# Nanobody design against a DUF1667 domain-containing protein

The target is a DUF1667 domain-containing protein from Bacillota.

Target sequence: MTAADERELICISCPVGCPLSVTVEGGEVVAVRGNKCPKGITYAKAEILDPRRILTTTVRIRGGLLPQLPVRTRQAIPKSLLAKGMEALSRYEVDAPVRIGDVLISDFLGTGVDVIASRSIDCAG

Starting nanobody, numbered sequentially along the chain: QLQLVESGGGLVQAGGSMRLSCAASRNIYVHPVGWHRQAPGKQRELVAKINIGGTDYADSVKGRFTISRDNTKNTVYLQMNSLKVEDTAVYYCAADYGIRGGLYWGQGTQVTVSS

Structure prediction before any mutation:
Amino acid sequence: MTAADERELICISCPVGCPLSVTVEGGEVVAVRGNKCPKGITYAKAEILDPRRILTTTVRIRGGLLPQLPVRTRQAIPKSLLAKGMEALSRYEVDAPVRIGDVLISDFLGTGVDVIASRSIDCAG
Amino acid sequence: QLQLVESGGGLVQAGGSMRLSCAASRNIYVHPVGWHRQAPGKQRELVAKINIGGTDYADSVKGRFTISRDNTKNTVYLQMNSLKVEDTAVYYCAADYGIRGGLYWGQGTQVTVSS
Repeated sequence: MTAADERELICISCPVGCPLSVTVEGGEVVAVRGNKCPKGITYAKAEILDPRRILTTTVRIRGGLLPQLPVRTRQAIPKSLLAKGMEALSRYEVDAPVRIGDVLISDFLGTGVDVIASRSIDCAG
Repeated sequence: QLQLVESGGGLVQAGGSMRLSCAASRNIYVHPVGWHRQAPGKQRELVAKINIGGTDYADSVKGRFTISRDNTKNTVYLQMNSLKVEDTAVYYCAADYGIRGGLYWGQGTQVTVSS
């Protein structure tokens, strides 16, 4: 009994943008087709085995002109950590003022990636 | 403004155990928190670190020290077992809490290990 899954990706390792077909079996990449160079194979394995995404959300802000502050991770973090990250940020609160780009949380979830403010919010009053 | 207050230090014989506590005045759950120590005449060194993603330890204390937290009390602990005379130091709790990433420090607690 074999459970194989076919995934389609666009390689973004170079401007060519090769369309890739990737065969996954048992959590392993067993075939990559459509690449025009070795980077396509490397990219497909990384995206399938360790997908990463920018986390974006809002957090509570005290004393600001607005009650919630948009935030994001500076770089992509493992997709598997997005739910844990959302839960952690749901309990987080920061004091105004905040400027766009300010680091709010260093080394978020142990990833080495910081959470930053996506907007400036001044103090109310 | 975050305040950190260490407690639990004192005098202990080599081979003994001691638990340090670091109580925070604000919720520090998402922030990296570490225990550092400074022996007389030496530079301050990181001993253990905790965040949501896990824990990390200096080689000199692995297997003997355990960092943990109680999120309901905003408190981070350092359990120190099999203490050695070279563990004698002032132990400081630090949290990376401020905007643009500044460390906040406690006042420290003295740990003295006698032979």

Every structure and outcome here is a prediction, and none rests on a binding measurement.

## Round 1

The binder takes V to N at position 30, I to V at position 52 and G to D at position 53, and ranks far lower than the starting design, which remains the template. There, binder V30 in CDR1 rests on target A88, Y92 and I105, and binder I52 in CDR2 on target K84 and L109. The variant cannot be placed reliably, and no single mutation can be blamed.

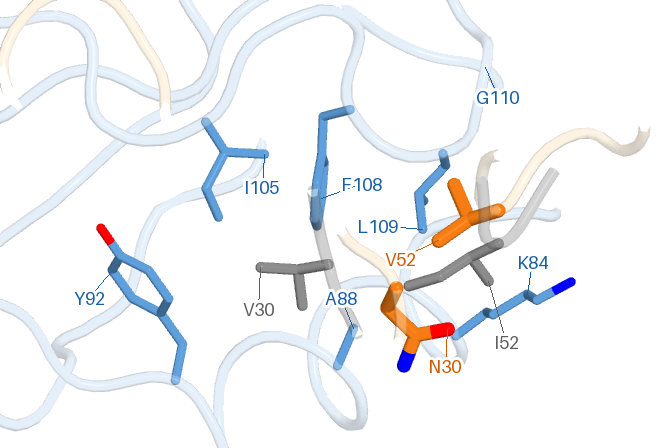
V30N and I52V overlaid on the earlier pose, with old side chains gray, new ones orange and target residues, including K84, Y92 and L109, blue. The close-ups each come from a single predicted structure, whose polar contacts are dashed; the text follows the consensus of the predictions, so the two can differ.

## Round 2

N to S at position 51 gives a poorer predicted binder. In CDR2, N51 hydrogen bonds to target D107, whereas serine only grazes target L109 and G110 and is probably too short to make that bond. The backbone hydrogen bond between binder R100 and target V103 also disappears.

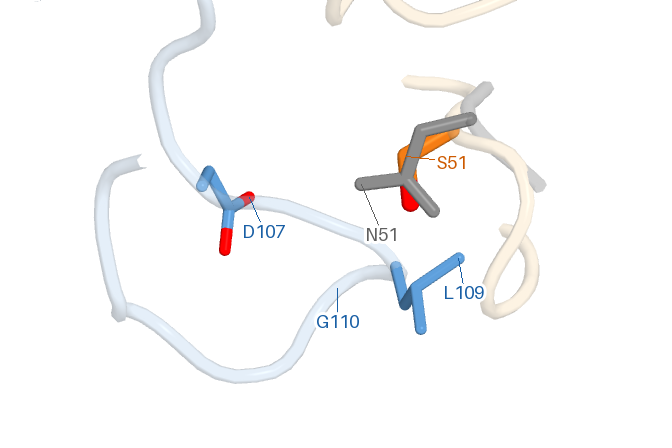
N51S beside target D107, L109 and G110.

## Round 3

With I to F at position 52, the design ranks lower. I52 lies against target K84 and L109, and its backbone hydrogen bonds to K84. An aromatic ring may be too bulky here, though the variant's pose is too uncertain to tell.

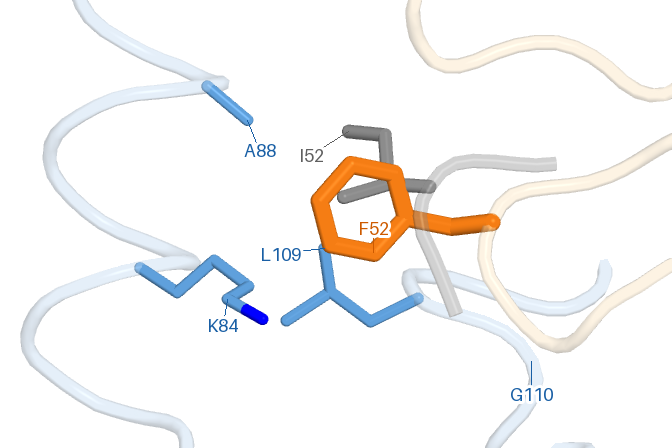
I52F near target K84, A88 and L109.

## Round 4

Combining V to F at position 30, I to V at position 52 and G to D at position 53 makes a much poorer predicted binder. One hydrophobic contact residue grows, another shrinks, and a charge appears nearby. No dependable pose emerges to separate these effects.

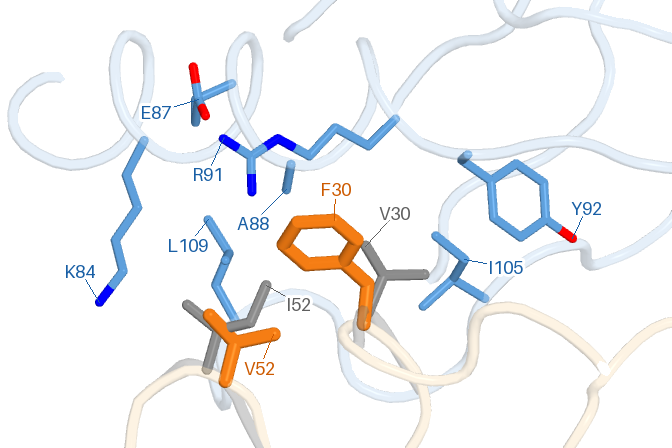
V30F and I52V with target K84, A88, Y92 and I105.

## Round 5

H to L at position 31 ranks lower. This CDR1 histidine only brushes target Y92, L104 and I105. Leucine settles against Y92, and binder V30 reaches target F108. However, binder P32, I99 and R100 lose contacts with target S106, V94 and V103, respectively, suggesting that the local gain disturbs the wider fit.

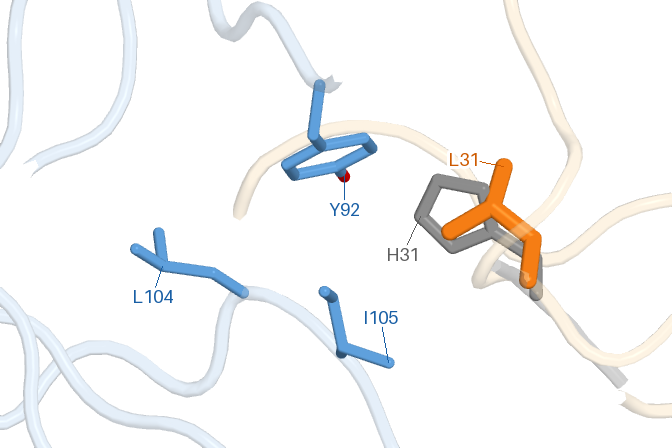
H31L beside target Y92, L104 and I105.

## Round 6

On its own, V to N at position 30 ranks far lower. Valine's packing against target A88, Y92 and I105 gives way to an uncertain pose. A polar amide probably suits this hydrophobic patch badly, which could be enough to account for round 1.

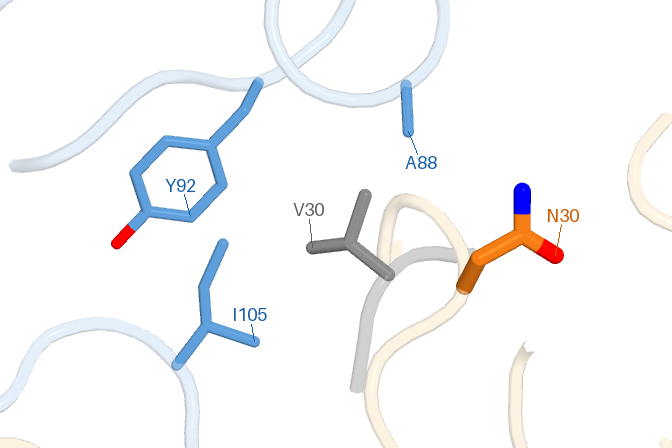
V30N overlaid on the earlier pose, with target A88, Y92 and I105.

## Round 7

Y to T at position 29, I to V at position 52 and G to A at position 53 together yield a much poorer predicted binder. In the template, Y29 touches target A88, and binder I52 meets target K84 and L109. Smaller side chains may give up that packing, but without a trustworthy pose the cause stays open.

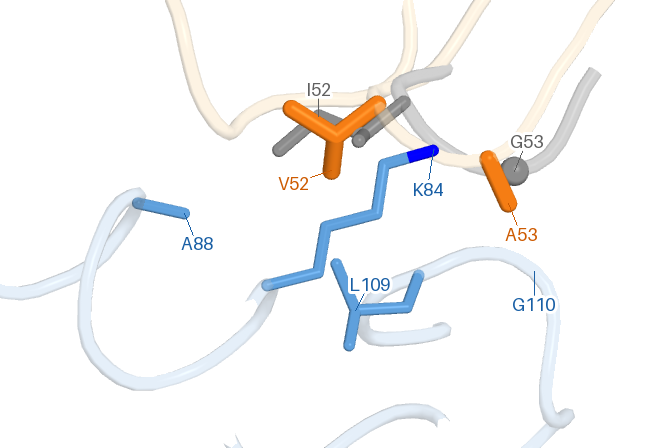
I52V and G53A near target K84, L109 and G110.

## Round 8

N to Y at position 27 leaves the ranking about level and is not kept. N27 in CDR1 skims target R91, while tyrosine lies against target R91 and Y92 and hydrogen bonds to the backbone of target A88. Binder R100 loses its backbone bond to target V103, perhaps offsetting those gains.

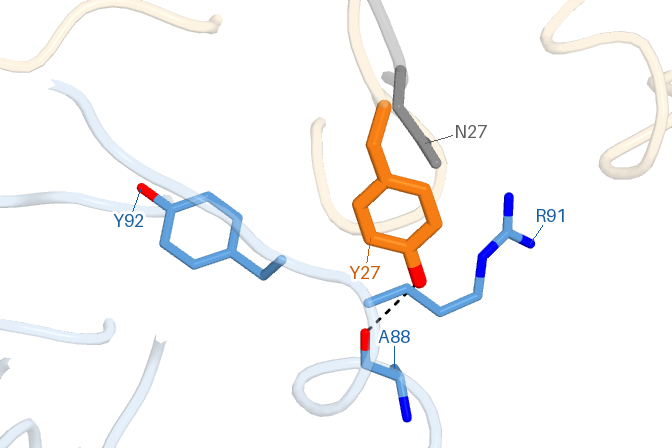
N27Y with target A88, R91 and Y92.

## Round 9

After V to L at position 30, the design ranks lower. Leucine keeps valine's partners and adds target F108, and binder H31 gains a hydrogen bond to target Y92. Yet binder Y29, P32 and I99 come away from target A88, S106 and V94, respectively. Leucine's shape may displace its neighbours.

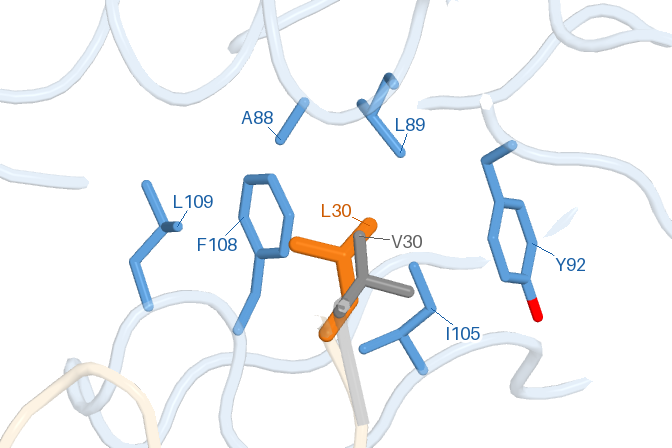
V30L among target A88, Y92, I105 and F108.

## Round 10

R to F at position 100 ranks far lower. R100 in CDR3 pairs backbone to backbone with target V103, and the variant has no reliable placement. Phenylalanine has the same backbone groups, so that contact alone does not explain the drop.

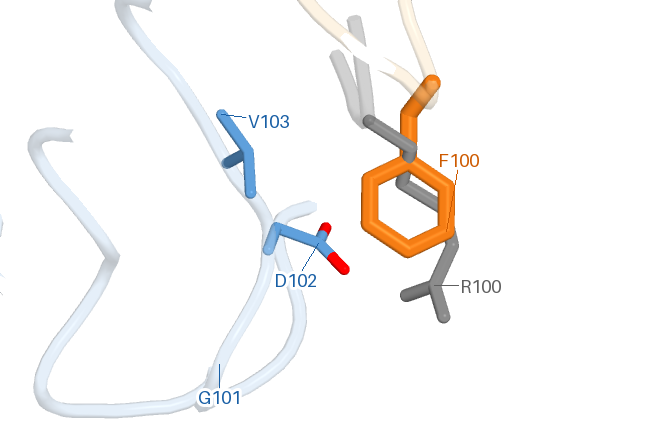
R100F beside target G101, D102 and V103.

## Round 11

V to I at position 30 ranks higher and replaces the starting design as the template. Isoleucine retains target A88, Y92 and I105 and extends to L89 and F108, although binder Y29 leaves target A88. Unlike leucine, it keeps valine's branch next to the backbone, which may let it fill the patch with less disruption.

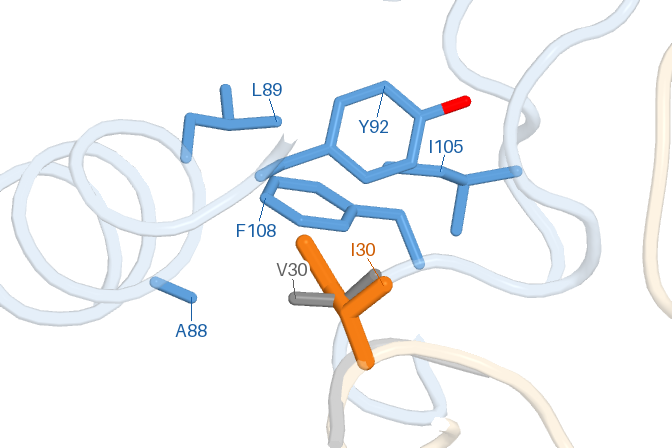
V30I among target A88, L89, Y92, I105 and F108.

## Round 12

G to I at position 54, D to L at position 96 and G to P at position 101 make a better predicted binder, and all three join the template. Neither glycine has a lasting contact, whereas I54 in CDR2 meets target L109 and P101 in CDR3 meets target V103. Binder position 96 trades a hydrogen bond to target S106 for packing against it.

Binder N51 also gains contact with target L109 and G110, and binder R100 with target D102. Binder R26 no longer sits near the like-charged target R62, while binder I52 stops packing against target K84. Added nonpolar contact plausibly helps, but the credit cannot be divided among the mutations.

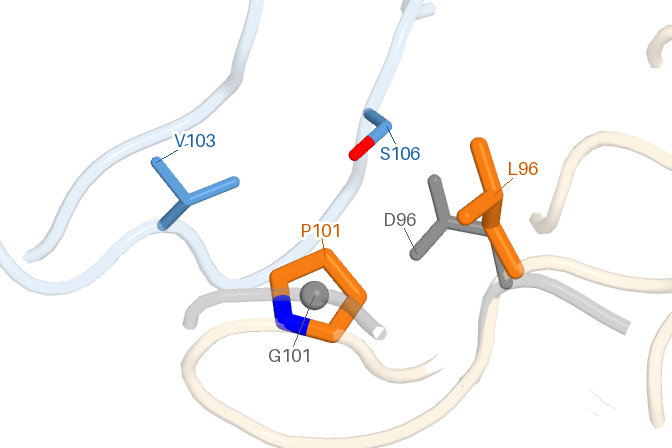
D96L and G101P with target V103 and S106.

## Round 13

N to D at position 51 ranks far lower. In the template, N51 hydrogen bonds to the backbone of target D107 and rests on target L109 and G110. The variant's pose is unresolved, but likely causes are the loss of the amide's hydrogen bond donor and a negative charge next to D107.

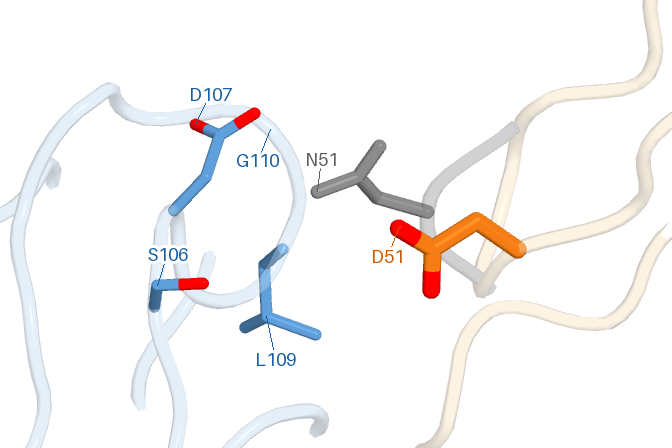
N51D near target S106, D107, L109 and G110.

## Round 14

G to D at position 53 gives a better predicted binder and is carried forward. Where glycine makes no stable contact, aspartate lies against target K84 and forms a salt bridge with it, the probable source of the gain. Binder I52 also picks up target A88. In rounds 1 and 4, the accompanying mutations or the older template may have hidden this benefit.

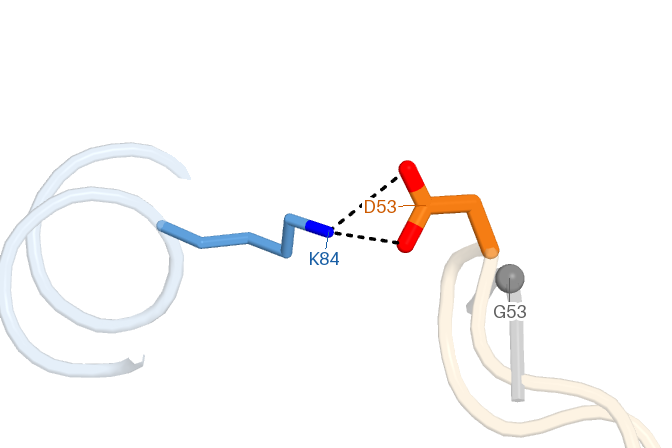
G53D beside target K84.

## Round 15

With I to N at position 30, the design ranks far lower. Asparagine still touches target Y92 and I105 but lets go of A88, L89 and F108. New contacts from binder Y29 to target A88 and R91, and from binder I52 to target F108, do not compensate. As in round 6, the patch appears to need a nonpolar side chain.

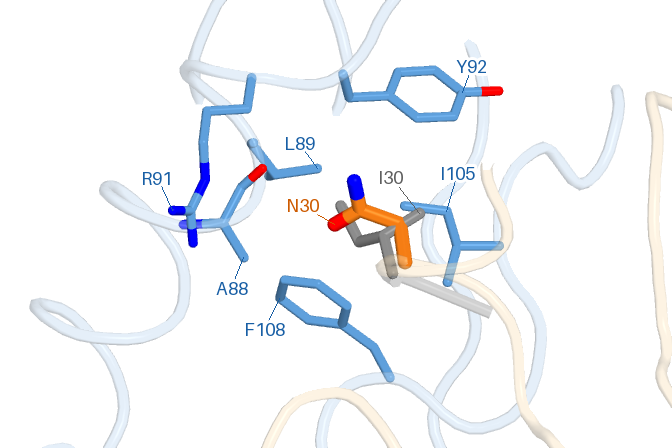
I30N among target A88, L89, Y92, I105 and F108.

## Round 16

N to H at position 51 makes a poorer predicted binder, so the template stands. N51 hydrogen bonds to both the backbone and side chain of target D107. Histidine instead leans on target F108 and L109 and bonds to the L109 backbone. Binder I30 loses target L89 and F108, and binder P32 loses target S106, suggesting that the ring shifts the interface.

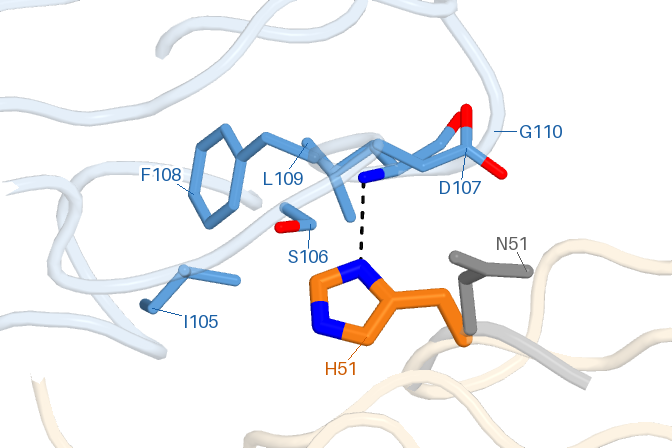
N51H with target D107, F108 and L109.

## The final design

The best design carries V to I at position 30, G to D at position 53, G to I at position 54, D to L at position 96 and G to P at position 101. It ranks far higher than the start, and its interface is modelled with confidence.

Final sequence: QLQLVESGGGLVQAGGSMRLSCAASRNIYIHPVGWHRQAPGKQRELVAKINIDITDYADSVKGRFTISRDNTKNTVYLQMNSLKVEDTAVYYCAALYGIRPGLYWGQGTQVTVSS

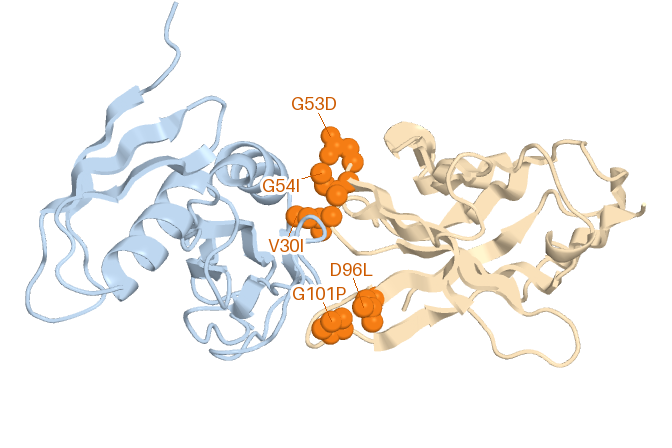
The whole final complex, with the target pale blue, the binder pale orange and side chains that differ from the start as orange spheres.

## What this target wants

The predictions favor isoleucine at binder position 30, filling the hydrophobic patch of target A88, L89, Y92, I105 and F108. Valine serves less well, leucine less well again, and asparagine is strongly disfavored.

In CDR2, they favor a neutral amide at position 51 to hydrogen bond with target D107, which also forms a salt bridge with binder K49. An acidic residue at binder position 53 pairs with target K84, flanked by aliphatic side chains at 52 and 54 that cover target L109.

In CDR3, the favored design sets L96 against target S106, alongside P32 from CDR1. Binder I99 covers target V94, D102 and L104, and binder P101 meets target V103. Binder R100 adds a salt bridge to target D102 and a backbone bond to target V103. Support for binder I54, L96 and P101 applies only to the group.

The predictions argue against serine, histidine and especially aspartate at binder position 51, phenylalanine at 52 or 100, and mutations such as leucine at 31 that gain local packing while contacts elsewhere fall away.